Designing a minibinder against a Haloferax DUF3224 protein

A proline on a loop, close to a strand with backbone groups free for pairing, marks this site on a DUF3224 domain-containing protein from Haloferax. The binder has 70 residues. Both the structures and the effect of each edit are computed, not measured.

Target: MSPHPNRRTGATHARGHTSTRRALLRVIGGTALLGSVPAVASAQQPQMGTGTGQITNLEITNTRYADGVRHEDRHLEGTISGTLDGTFEEDVSGTVFPSGRVVLHGTMTFTGQVADCGTGTLHLKVSGQGTVTDPAGPIVDSTVRVVDQAANTLNVTGQGTVRQEGPNLSYDVQYRCR

Starting binder: LKGKPYKMTINYNLVEEPEEPHQLFTQEEVRAMSFDELILRVLEIQKQGKRVIVRDDEGKLYEITVEELD

A model of the two together, with the target as the first chain:
């Protein structure tokens, strides 16, 4: 029985840690914690973060229609709480299909505190898709990833997912402080 | 919207219904409009000198404004 849920089991790396073969390791009781720390004299373990956010202002501009498809730019501003605690601005370009499906991509700038990593500014790339159920209340699932390290004032890397339901956001991220 | 560029702004910072003249919609009424219908309706109301306010299903308020660009 060779395969461990490497890539296969989904959890590609983005997630899961199925603790597979470790079915046994789990047994190693209290130590199970895969000494994620000690042995890491040189390794940096990713940390998990969660939280919520609120969009406080949304601007939709530059709308054009071609072949039944609407193209638009969106600028969002808001607040974030939880592991990330601060404010954000986001600029995305989007395409709305006749079915109401939307896809979007762009960038986000976060300013605030990241857990124990400190306070500063991070730039993130955003890519998402969803459905417009009414003009003011889309449901969108996005991925985000810290980019542009030279412009950031926080030494943090990471990536995650964000769900938007109208003005409400919820997120799960993996990150590392440096 | 015939290729015209518009800017629609949704401000979620509204704490209470304004005393200035305004049209109040329910979230259900907004949900029944298409994007283009909403833009045109908001423009019509704004031309009457009124603000457009929506009360969502939780009782919270937000304001919609539309500006023609160019």
């Amino acid at each position: 029985m060779s395969p461990h849920p490497n890539r296969r089991t989904g959890a590609t790396h983005a997630r899961g840690h199925t603790s597979t073969r470790r079915a046994l390791l789990r047994v190693i009781g209290g130590t199970a914690l895969l000494g994620s720390v000690p042995a890491v004299a040189s390794a940096q373990q990713p940390q998990m973060g969660t939280g919520t956010g609120q969009i406080t202002n949304l601007e939709i501009t530059n709308t054009r229609y071609a072949d039944g498809v609407r193209h638009e730019d969106r600028h969002l501003e808001g607040t974030i709480s939880g592991t990330l605690d601060g404010t954000f601005e986001e600029d995305v370009s989007g395409t709305v299909f006749p079915s109401g499906r939307v896809v979007l991509h762009g960038t986000m700038t976060f300013t605030g505190q990241v857990a124990d990593c400190g306070t500063g500014t991070l730039h993130l790339k955003v890519s998402g898709q969803g459905t417009v159920t009414d003009p003011a209340g889309p449901i969108v699932d996005s991925t985000v990833r810290v980019v542009d390290q030279a412009a950031n004032t926080l030494n943090v890397t990471g990536q995650g997912t964000v769900r938007q339901e109208g003005p409400n956001l919820s997120y799960d991220v993996q990150y590392r402080c440096r | 919207l015939k290729g015209k560029p518009y800017k629609m702004t949704i401000n979620y910072n509204l704490v209470e219904e304004p005393e200035e003249p305004h049209q109040l919609f329910t979230q259900e009424e907004v949900r029944a409009m298409s994007f283009d219908e909403l833009i045109l309706r908001v423009l019509e109301i704004q031309k009457q000198g009124k603000r457009v306010i929506v009360r969502d299903d939780e009782g919270k308020l937000y304001e919609i404004t539309v500006e023609e660009l160019d």

The proline is the target's P135, and binder L38 rests against it. The binder's first strand and the following loop run alongside the target's strand, with M8, I10 and Y12 making backbone hydrogen bonds to target I60, L58 and T56. From a helix, binder F35 covers target I60, T63 and R70. Each trial is compared with the parent sequence, the best design up to that point.

Trial 1, M8H/Y12T, is predicted to weaken binding greatly. Binder M8 had lain against target I60, and Y12 against I55, T56 and P167, but the variant has no reliable placement on the target. Threonine probably cannot span the surface the ring covered, though the histidine may share the blame.

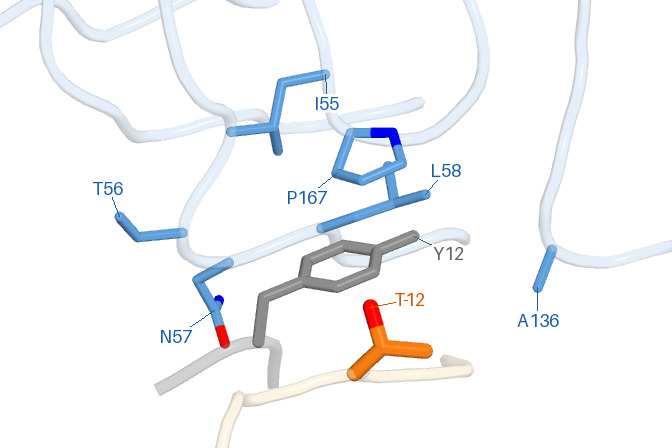
Y12T is overlaid on the parent pose near target I55, T56 and P167, with the old side chain gray, the new one orange and the target blue. Dashes in these pictures mark polar contacts in a single prediction; some don't hold up in repeat predictions, and the text doesn't count them.

Trial 2 makes E58K/K60Q, and computed binding goes up. Neither binder position had a lasting contact before. Now K58 grazes target E165 and N168, and Q60 brushes Q54, P167 and N168. Replacing an acid with a base near E165 plausibly helps, but such light contacts explain little. This becomes the parent sequence.

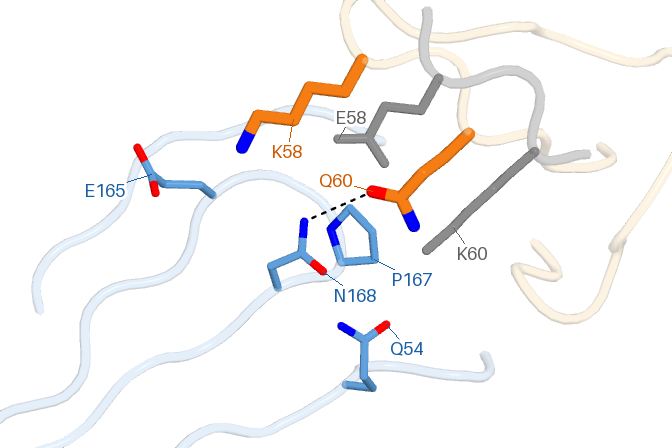
E58K and K60Q are shown with target Q54, E165, P167 and N168.

With Y12A/L38I, trial 3, predicted binding is much weaker, and the binder finds no convincing position. Alanine removes the ring from target I55, T56 and P167, while isoleucine reshapes the side chain that met P135. The lost ring seems the likelier cause, being the more drastic change.

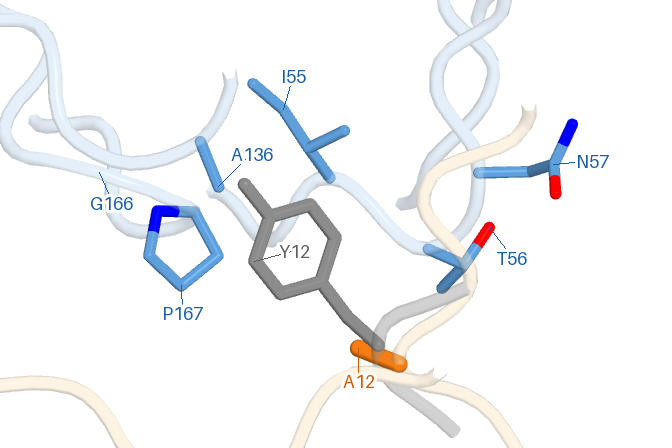
Y12A is overlaid on the parent pose beside target I55, T56 and P167.

Trial 4 is Y12D/F35Y, and the predicted effect is strongly negative. No dependable complex emerges. Aspartate would bring a charge to the largely nonpolar patch at target I55 and P167, and tyrosine would add a hydroxyl to the ring by target I60, T63 and R70. Their costs cannot be separated.

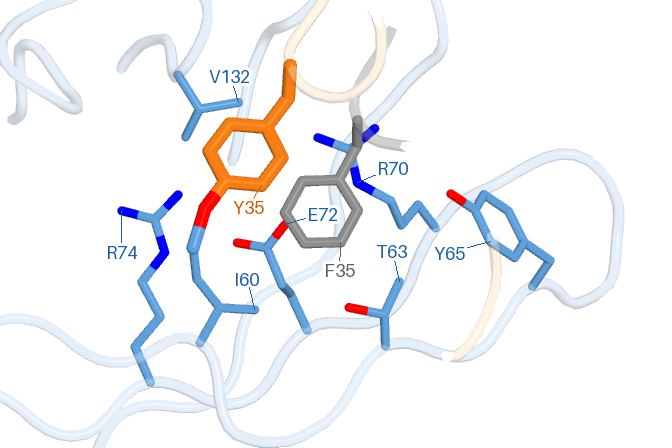
F35Y appears among target I60, T63, Y65, R70 and E72.

In trial 5, I10F/F35H is predicted to strengthen binding. Binder F10 keeps the isoleucine's backbone bond and its contacts with target L58, P135 and A136, and also reaches I60, which the side chain of binder M8 gives up along with P135. Binder H35 leaves I60 and P135 but stays against T63 and R70, now hydrogen bonding to T63. Either better filling between strand and loop or the new polar bond could explain the gain. Both edits are carried forward.

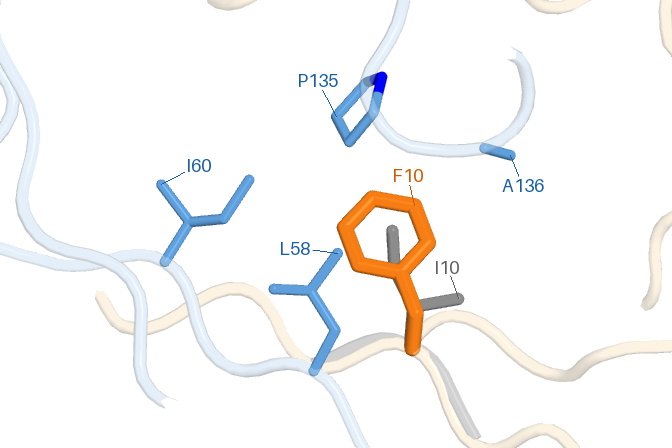
I10F is shown with target L58, I60, P135 and A136.

Trial 6 brings F10N/Q60L, and computed binding goes down sharply, leaving the binder's placement uncertain. Binder Q60 had only skimmed the target, so the likelier problem is a small polar amide where F10 met the hydrophobic target residues L58, I60, P135 and A136.

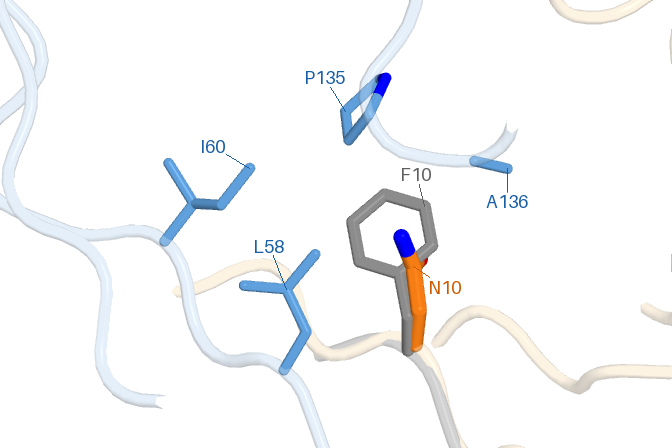
F10N is overlaid on the parent pose against target L58, I60, P135 and A136.

For trial 7, M8R/Q60E, the predicted effect is negative. Binder R8 keeps the backbone bond, leans on target I60 and forms a salt bridge with E72, but it also approaches the positive R70, which may cancel the benefit. Binder E60 loses the glutamine's light contacts, and D36 no longer rests on target Y65.

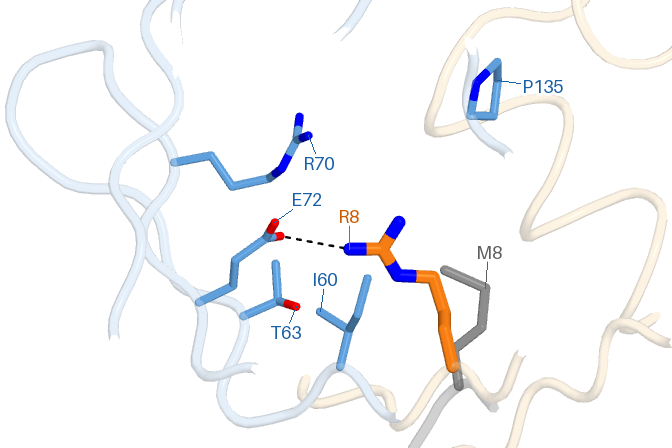
M8R is shown near target I60, R70 and E72.

Trial 8, K7R/Q27L, leaves predicted binding about the same. Binder R7 lies on target E59 and T61 as the lysine did, adding a salt bridge to E59. Binder L27 trades a hydrogen bond to target D134 for contact with A136, while binder R31 pairs with D134. These exchanges may simply balance, and the parent sequence stays.

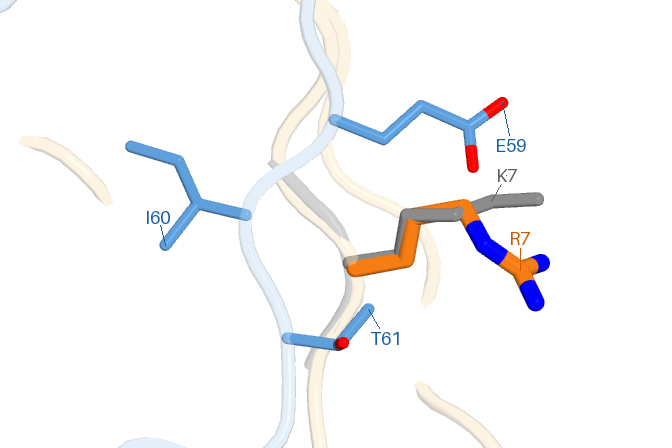
K7R appears alongside target E59, I60 and T61.

After V30P/Q60N in trial 9, computed binding is essentially unchanged. Binder V30 had just reached target D134, whereas proline settles against P135. The shorter N60 drops the faint contacts with target Q54, P167 and N168, suggesting they matter little. Neither edit is kept.

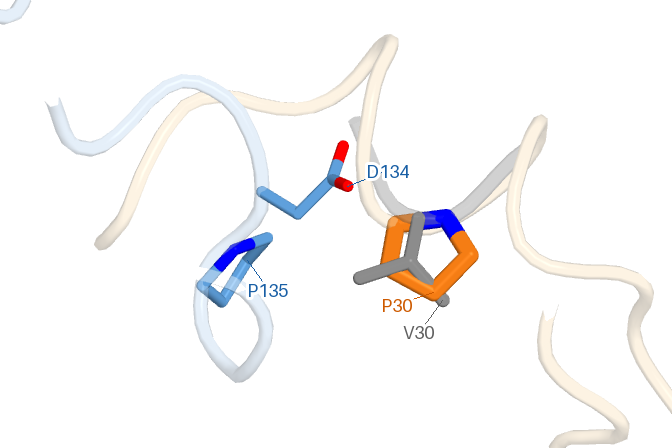
V30P is shown with target D134 and P135.

Trial 10 makes F10M/Y62S, and the predicted effect is roughly neutral. Binder M10 loses target I60 but holds L58, P135 and A136, so a flexible hydrophobic chain seems an adequate substitute for the ring. Binder S62 gives up the tyrosine's contact with A136, perhaps offset by new contacts from binder Y12, V30 and R31 to the same loop. The parent sequence is retained.

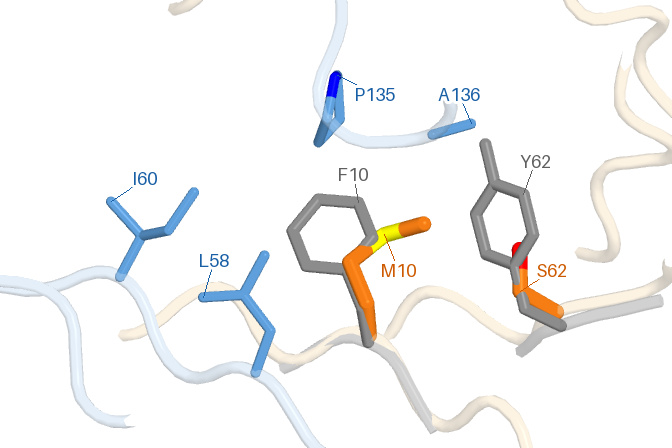
F10M and Y62S are shown with target L58, I60, P135 and A136.

M8L/H35N, trial 11, is predicted to weaken binding greatly. Binder L8 preserves the backbone bond to target I60. Binder N35 still touches target R70 but loses both the packing and the hydrogen bond with T63, and binder D36 slips off target Y65. A looser hold by this helix is a plausible cause, although the leucine may contribute.

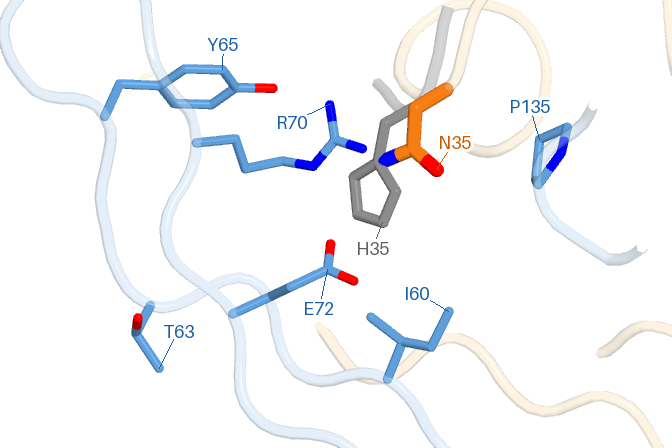
H35N appears among target T63, Y65, R70 and E72.

With M8F/Q27L in trial 12, predicted binding is weaker. Binder F8 gains target I60 and P135, but F10 loses I60 and D36 loses its packing against Y65. Binder L27 forfeits the hydrogen bond to target D134. Since Q27L was tolerated alongside K7R, suspicion falls on the new ring, which may compete with F10 for space.

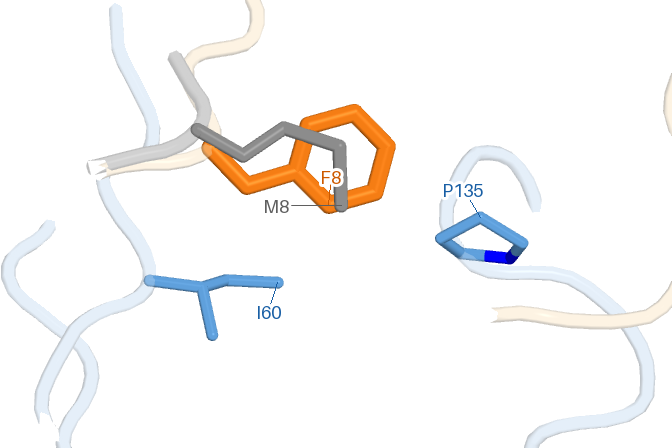
M8F is shown beside target I60 and P135.

Trial 13 introduces H35Q/Q60V, and computed binding goes down. Binder Q35 stays on target R70 and finds a hydrogen bond to E72, but abandons T63, while V60 has none of the glutamine's glancing contacts. As with asparagine, an amide at 35 seems a poor replacement for a ring against T63.

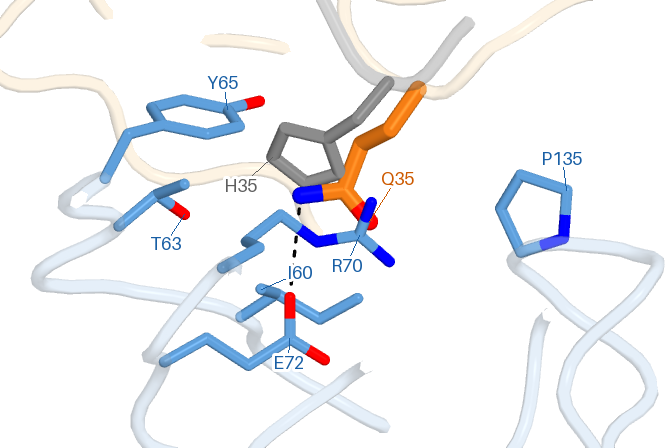
H35Q is shown with target T63, R70 and E72.

For Y12N/Q60L, trial 14, the predicted effect is strongly negative, and the complex cannot be placed with confidence. Asparagine presumably leaves target I55, T56 and P167 poorly covered, like the other small replacements for binder Y12. Q60L removes a side chain that made only marginal contact, but it was also present in trial 6 and cannot be cleared.

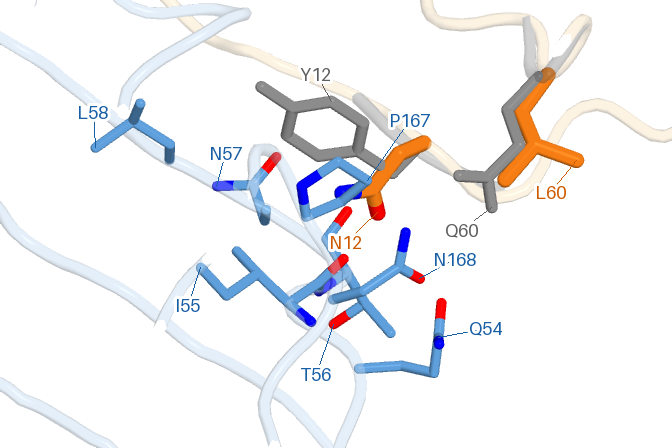
Y12N and Q60L are overlaid on the parent pose near target Q54, I55, T56, P167 and N168.

Trial 15 is Y12W/H35F, and predicted binding is stronger. Binder W12 keeps the tyrosine's contacts and backbone bond, and its broader ring extends to target L58 and A136. Binder F35 gives up the hydrogen bond to target T63 but regains I60 and P135. Elsewhere, binder N11 hydrogen bonds to target N57, and R31 pairs with D134. Greater nonpolar burial is a likely reason, though neither edit is isolated. Both are kept.

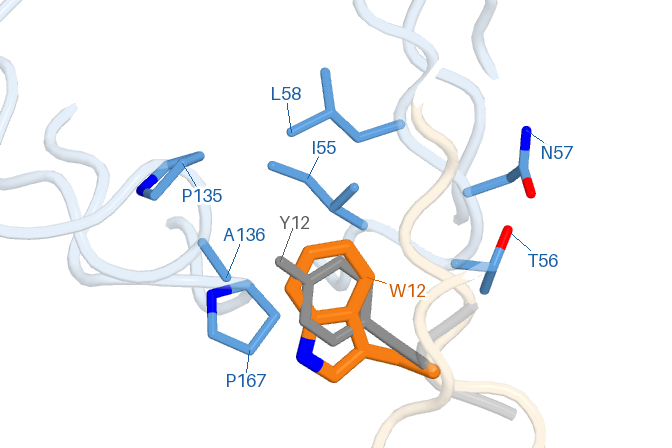
Y12W is shown with target I55, T56, L58, A136 and P167.

The best design overall comes from trial 15 and differs from the start by I10F/Y12W/E58K/K60Q, with position 35 back at phenylalanine. Its predicted binding is much stronger than the start's, and its interface is modelled with confidence.

Final binder: LKGKPYKMTFNWNLVEEPEEPHQLFTQEEVRAMSFDELILRVLEIQKQGKRVIVRDDKGQLYEITVEELD

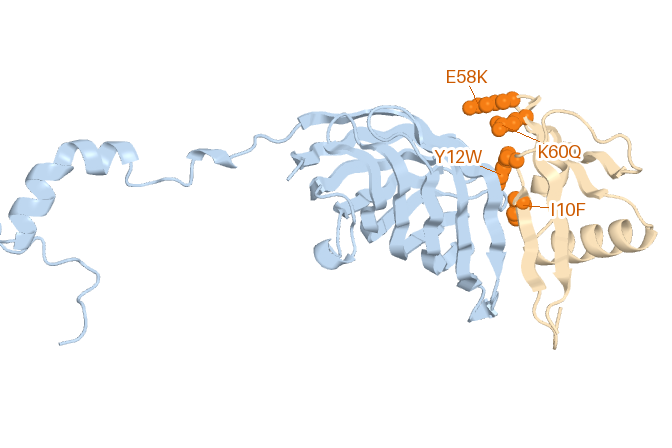
The final complex shows the target in pale blue and the binder in pale orange, with side chains changed from the start as orange spheres.

The predictions favor a binder whose positions 8, 10 and 12 pair with the backbone of target I60, L58 and T56, and whose side chains cover the nonpolar surface between that strand and the P135 loop. Because edits came in pairs, the individual preferences are inferences. Binder position 12 appears to need a large aromatic, with tryptophan in the best design. Position 10 suits a bulky hydrophobe such as phenylalanine or methionine, and position 35 a phenylalanine or histidine ring against target T63 and R70. At the rim, the favored pair is lysine at binder 58, near target E165, with glutamine at binder 60.

The predictions argue against small or charged residues at binder 12, a polar residue at 10 and amides at 35. Methionine is the safest choice at 8, since every variant replacing it had weaker computed binding. Extra salt bridges appear in better, neutral and worse variants alike, so they seem a poor trade for any of the central packing.